The surface this binder covers on the tyrosine-protein phosphatase YwqE from Clostridium algoriphilum combines a helical face, carrying both charged and greasy side chains, with a stretch rich in phenylalanine and lysine near the C-terminus. The binder is a 64-residue minibinder with three helices.

Target sequence: MGEQINIISGLEVYINPTVPELYESGRIWCLNNKKYMLLELPMNQFPIYTEDVFYELRLQGVTPILAHPERNLEIMKNEALLESLINQGALAQLNSGSLRGRYGDKVQAFAKNLVNKNLIHVLGSDGHNISVRKPKIKESFEIVEKLNAALYNNIIINEKKILQGEDIEVLTIKDYKEKKSFSFFNIFKKK

Starting binder: ESELLRAARASFRAFLADPGFSRSEQLRNLYPFRGKLVDALGVKDPAVKELRAEVTAEIERVKQ

All structures and outcomes here were computed, and none was measured in an assay. Each step made one mutation in the current lead, meaning the best binder up to that point.

In step 1, the model suggested that Arg34 to Trp hindered recognition of the target. This arginine in the binder's second helix had formed a salt bridge with target Asp52 and rested against target Tyr55. The variant had no reliable docked structure, so any explanation is an inference, but tryptophan could not have supplied that positive charge.

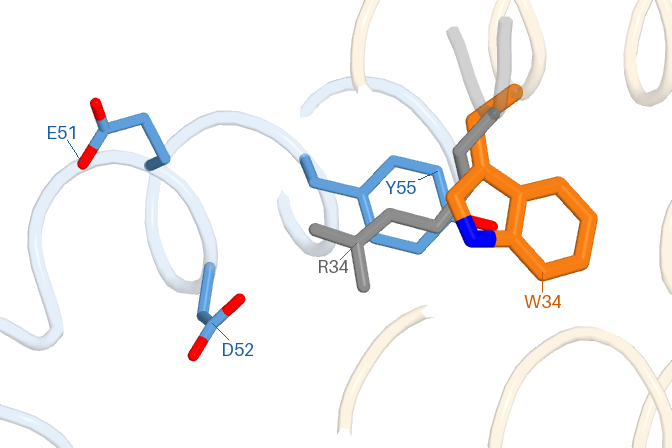
Arg34 to Trp with target Glu51, Asp52 and Tyr55; close-ups show the old side chain in gray, the new one in orange and target residues in blue. Only one of the repeated predictions is pictured each time, with dashes for its possible hydrogen bonds; some don't hold up in repeat predictions, and the text doesn't count them.

Step 2 was Pro32 to Ala, and the predicted verdict was a greatly improved binder, which became the current lead. The proline, in the second helix, had touched target Asn87, whereas the alanine touched target Phe185. Proline lacks a backbone NH and restricts helical geometry, so removing it may have let the helix settle more comfortably.

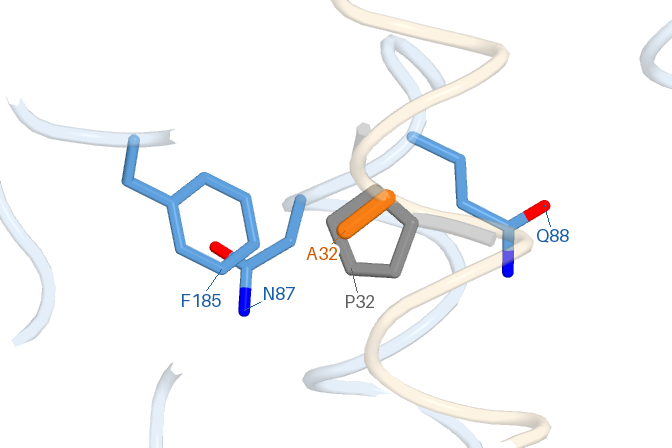
Pro32 to Ala with target Asn87, Gln88 and Phe185.

Benchmarked against the current lead, Arg28 to Tyr ranked about equally for predicted binding in step 3. From the second helix, the arginine had only grazed target Tyr176 and Lys179. The tyrosine packed against target Ser84 and Lys179 and hydrogen-bonded to target Asn87. These extra contacts brought no clear benefit, and the arginine stayed.

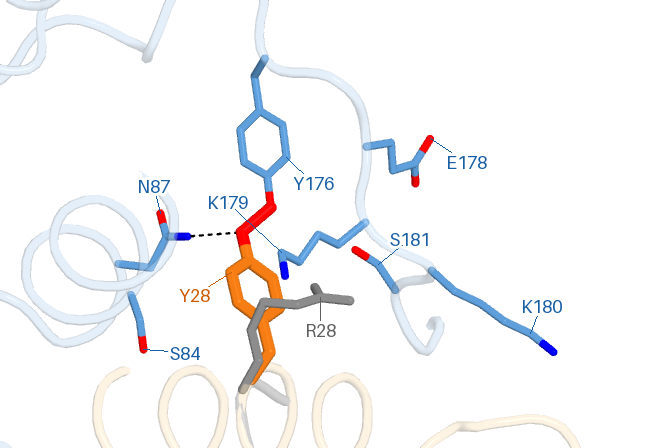
Arg28 to Tyr with target Ser84, Asn87, Tyr176 and Glu178 through Ser181.

Arg52 to Tyr, placed in the current lead at step 4, shifted predicted binding sharply for the worse. The arginine, in the third helix, had hydrogen-bonded to target Tyr55 and lain against both that ring and target Leu59. The variant could not be placed with confidence. A rigid ring probably could not imitate a long, flexible side chain with a polar tip.

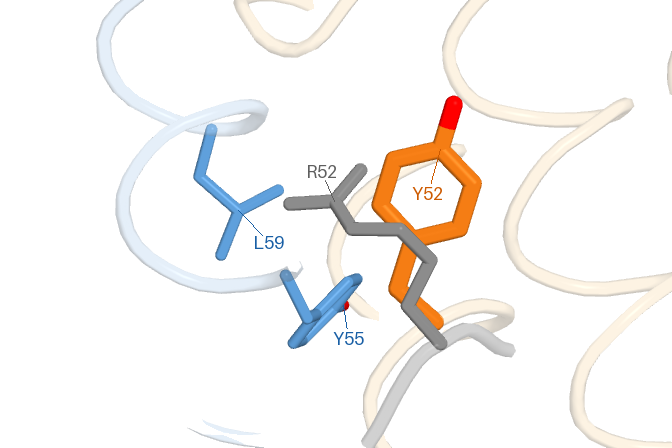
Arg52 to Tyr with target Tyr55 and Leu59.

Mutating Phe33 to Lys in step 5 left a weaker predicted binder. This second-helix ring had nestled against target Phe184 and Phe188, while the lysine found no lasting partner. The binder shifted: its Arg28 reached target Ala80 and Ser84, but its first helix lost contacts with target Phe184 and Ile187. A charge was presumably a poor fit for that aromatic patch.

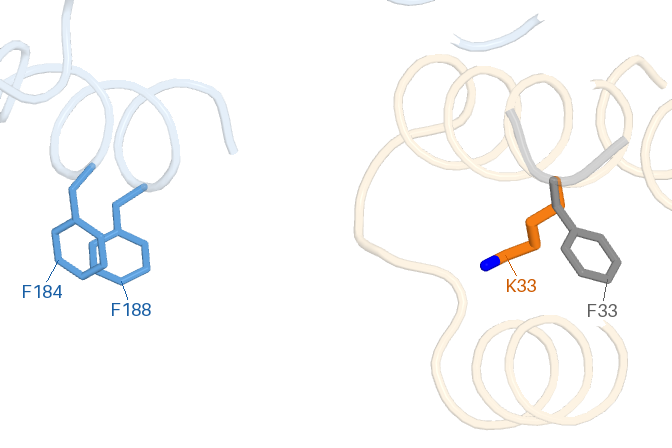
Phe33 to Lys with target Phe184 and Phe188.

For step 6, the model indicated that Arg34 to Met severely hindered recognition. Methionine kept the packing on target Tyr55 and added target Leu59, but gave up the salt bridge to target Asp52. Binder Tyr31 and Thr56 moved into contact with target Tyr55, while binder Arg52 lost its hold on that residue and on target Leu59. The new contacts apparently could not replace what the two arginines had provided.

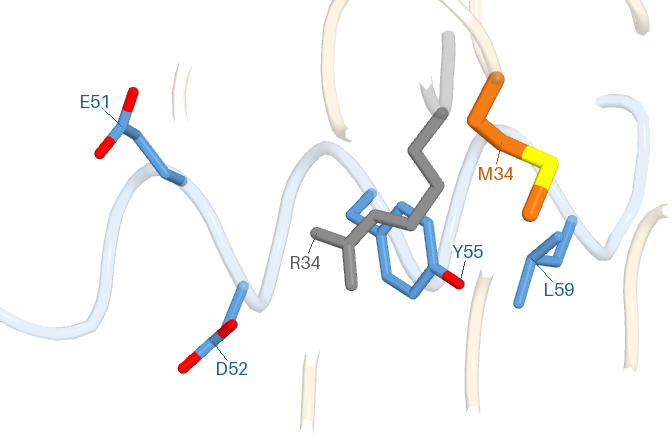
Arg34 to Met with target Glu51, Asp52, Tyr55 and Leu59.

Ala14 to His, in step 7, came back as a roughly equivalent binder in the prediction and was not kept. Neither side chain at this first-helix position made a consistent target contact, which probably explains the indifference. Binder Phe33 picked up target Phe185 without noticeable benefit.

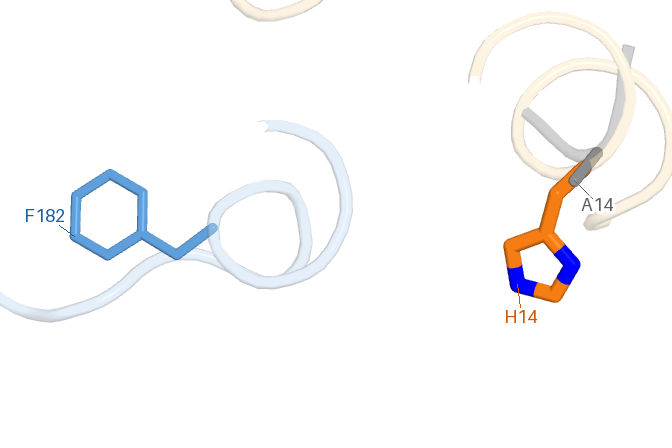
Ala14 to His with target Phe182.

Compared with the current lead, the Leu37 to Ser variant of step 8 ranked far lower for predicted binding. The leucine had packed from the second helix onto target Phe188, and the variant gave no trustworthy complex. Serine is small, polar and less favorable in helices, so it may have cost both hydrophobic contact and local stability.

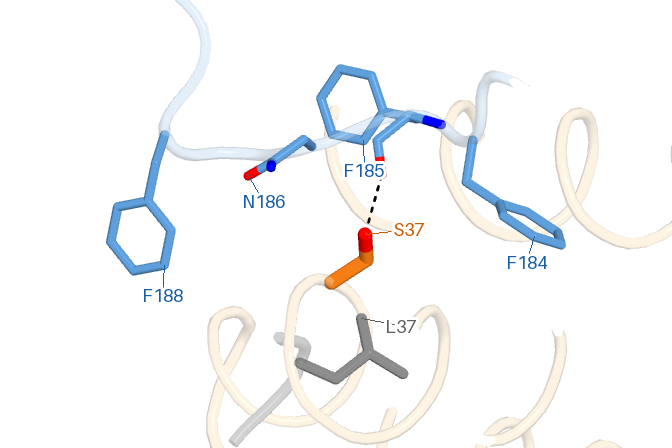
Leu37 to Ser with target Phe184, Phe185, Asn186 and Phe188.

In step 9, Ala7 to Val left predicted binding about where it was. Both side chains touched target Ile187 from the first helix. Binder Phe15 lost target Phe184 and binder Phe33 lost target Phe188, so the extra bulk seemed to rearrange the packing without improving it. Alanine was retained.

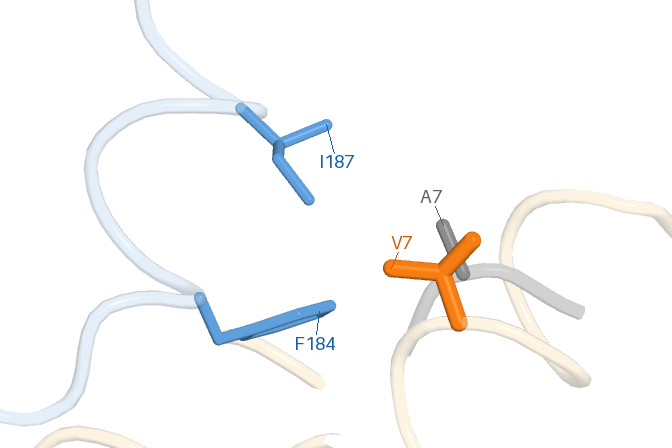
Ala7 to Val with target Phe184 and Ile187.

Swapping Thr56 to Ile in step 10 produced a much weaker predicted binder. The third-helix threonine had only brushed target Tyr55, and isoleucine packed properly against it. Elsewhere, binder Leu4, Ala8 and Phe33 gained target Phe185, while contacts with target Ile187 and Phe188 were lost. The larger side chain may have disturbed how the binder sat, though these exchanges do not clearly explain so large a drop.

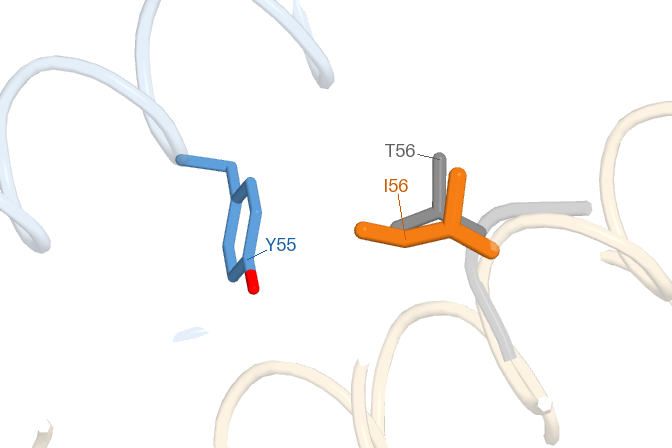
Thr56 to Ile with target Tyr55.

The model suggested in step 11 that Val43 to Met strongly hindered recognition. In the loop after the second helix, both valine and methionine contacted target Leu59, but binder Arg52 lost its own contact with that leucine. One reading is that the longer side chain crowded a corner that compact valine had shared with the arginine.

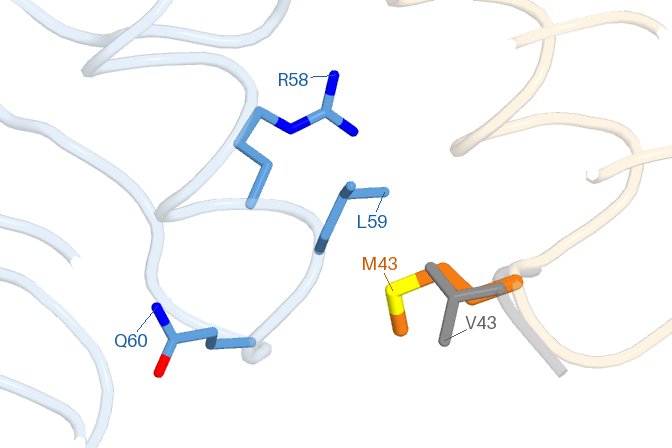
Val43 to Met with target Arg58, Leu59 and Gln60.

Step 12 was Phe15 to Leu, judged an improved binder by the prediction and adopted as the current lead. The first-helix phenylalanine had touched target Phe182 and Phe184, and leucine kept only Phe182. Binder Ala7 and Ser11 lost target Ile187 and Phe184, respectively, while binder Arg28 gained target Ala80 and Ser84. A smaller hydrophobe may have allowed better seating, but similar shifts had accompanied the loss in step 5, so they alone do not explain the gain.

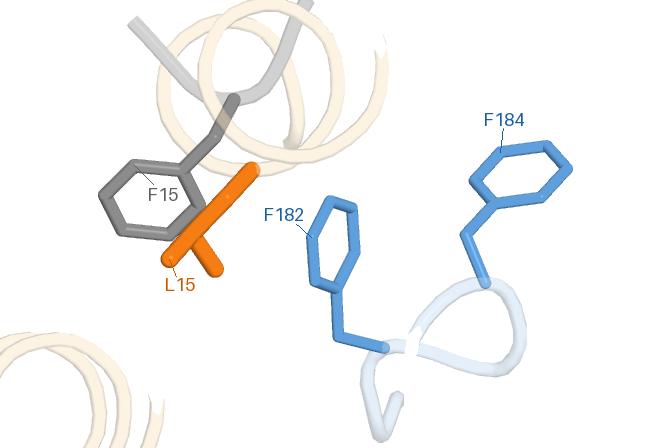
Phe15 to Leu with target Phe182 and Phe184.

Set against that lead, Ala32 to Glu ranked far higher for predicted binding in step 13 and was carried forward. The alanine had by then been touching target Asn87. Glutamate formed a salt bridge with target Lys179, hydrogen-bonded to target Ser84 and Tyr176, and packed against target Ser84, Asn87, Gln88 and Phe182. An amine and two hydroxyls are natural partners for a carboxylate, and alanine had been unable to engage them, which probably accounts for the gain.

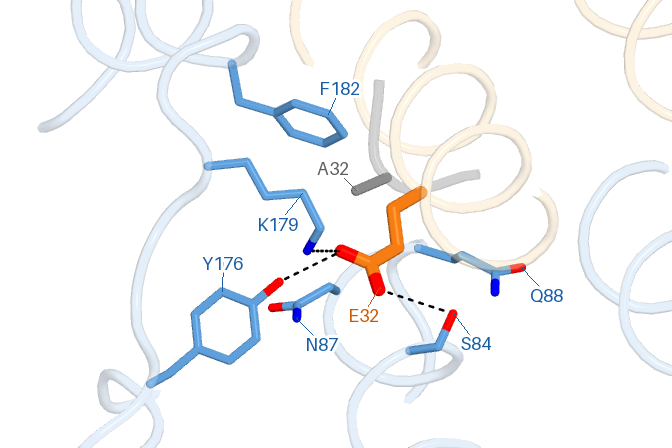
Ala32 to Glu with target Ser84, Asn87, Gln88, Tyr176, Lys179 and Phe182.

Leu37 to Pro, introduced in step 14, moved predicted binding steeply downward. In the current lead, the leucine rested on target Phe185. Proline only skimmed target Phe188, and neighboring binder Lys36 lost target Phe182. Besides removing the leucine's reach, proline probably distorted the second helix, which carried much of the interface.

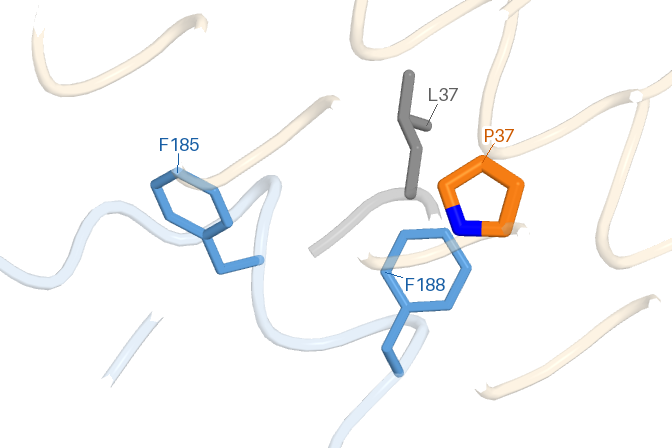
Leu37 to Pro with target Phe185 and Phe188.

Exchanging Leu37 to Met in step 15 gave a weaker predicted binder. Methionine made only glancing contact with target Phe185, where leucine had packed against the ring. The penalty was milder than with serine or proline, suggesting that a helix-friendly hydrophobe was part of the requirement and leucine's branched shape another part.

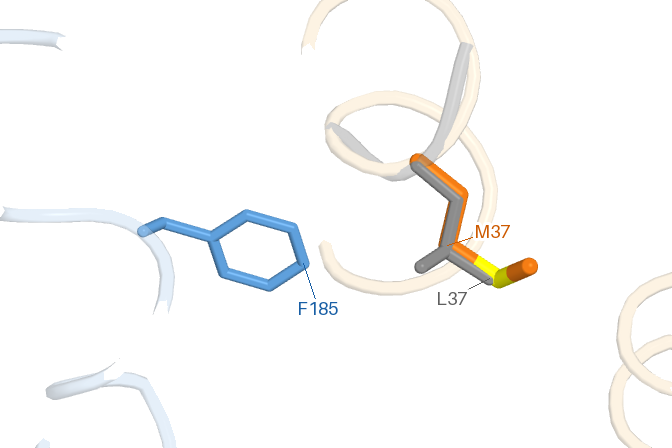
Leu37 to Met with target Phe185.

In step 16, the model indicated that Arg34 to Phe greatly hindered recognition. The ring packed on target Tyr55 and Leu59, but the salt bridge to target Asp52 disappeared. Binder Val38 lost target Tyr55 and Arg58, and binder Arg28 traded target Ala80 for a salt bridge with target Glu51. New contacts from binder Tyr31 to target Asp52 and binder Ser11 to target Phe184 did not compensate. All three uncharged replacements at this position had fared worse, pointing to the charge as the likely common factor.

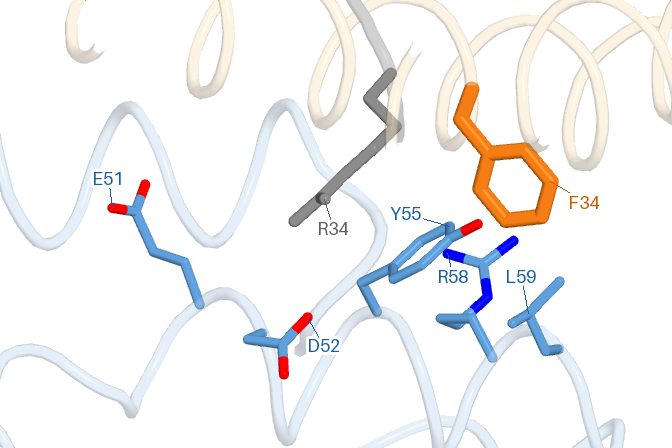
Arg34 to Phe with target Glu51, Asp52, Tyr55, Arg58 and Leu59.

The best design overall came from step 13 and carried Phe15 to Leu and Pro32 to Glu, the latter by way of alanine. Its predicted binding was far better than that of the starting binder, and its interface was modelled with confidence.

Final binder: ESELLRAARASFRALLADPGFSRSEQLRNLYEFRGKLVDALGVKDPAVKELRAEVTAEIERVKQ

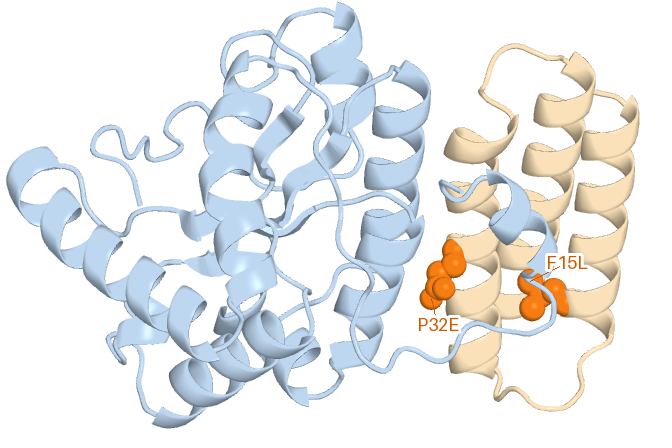
The final complex, with the target in pale blue, the binder in pale orange and side chains that differ from the start as orange spheres.

For this target, the predictions favor a second helix that matches each patch with its own chemistry. They favor glutamate at binder position 32, facing target Lys179, Ser84 and Tyr176, and arginine at 34, paired with target Asp52. Against the target's C-terminal phenylalanines, they favor hydrophobic binder residues: Phe33, Leu37 and, from the first helix, Leu15. Around target Tyr55 and Leu59, they favor keeping binder Arg52, compact Val43 and Thr56. Salt bridges from binder Asp39 to target Arg58 and binder Lys63 to target Asp52 also featured in the final model, but were never tested by mutation.

Binder positions 7, 14 and 28 tolerated the one replacement tried at each. The predictions argue against proline at 32 or 37, lysine or serine in place of the hydrophobes at 33 and 37, extra bulk at 43 or 56, and trading either arginine at 34 or 52 for a ring, even where that adds packing.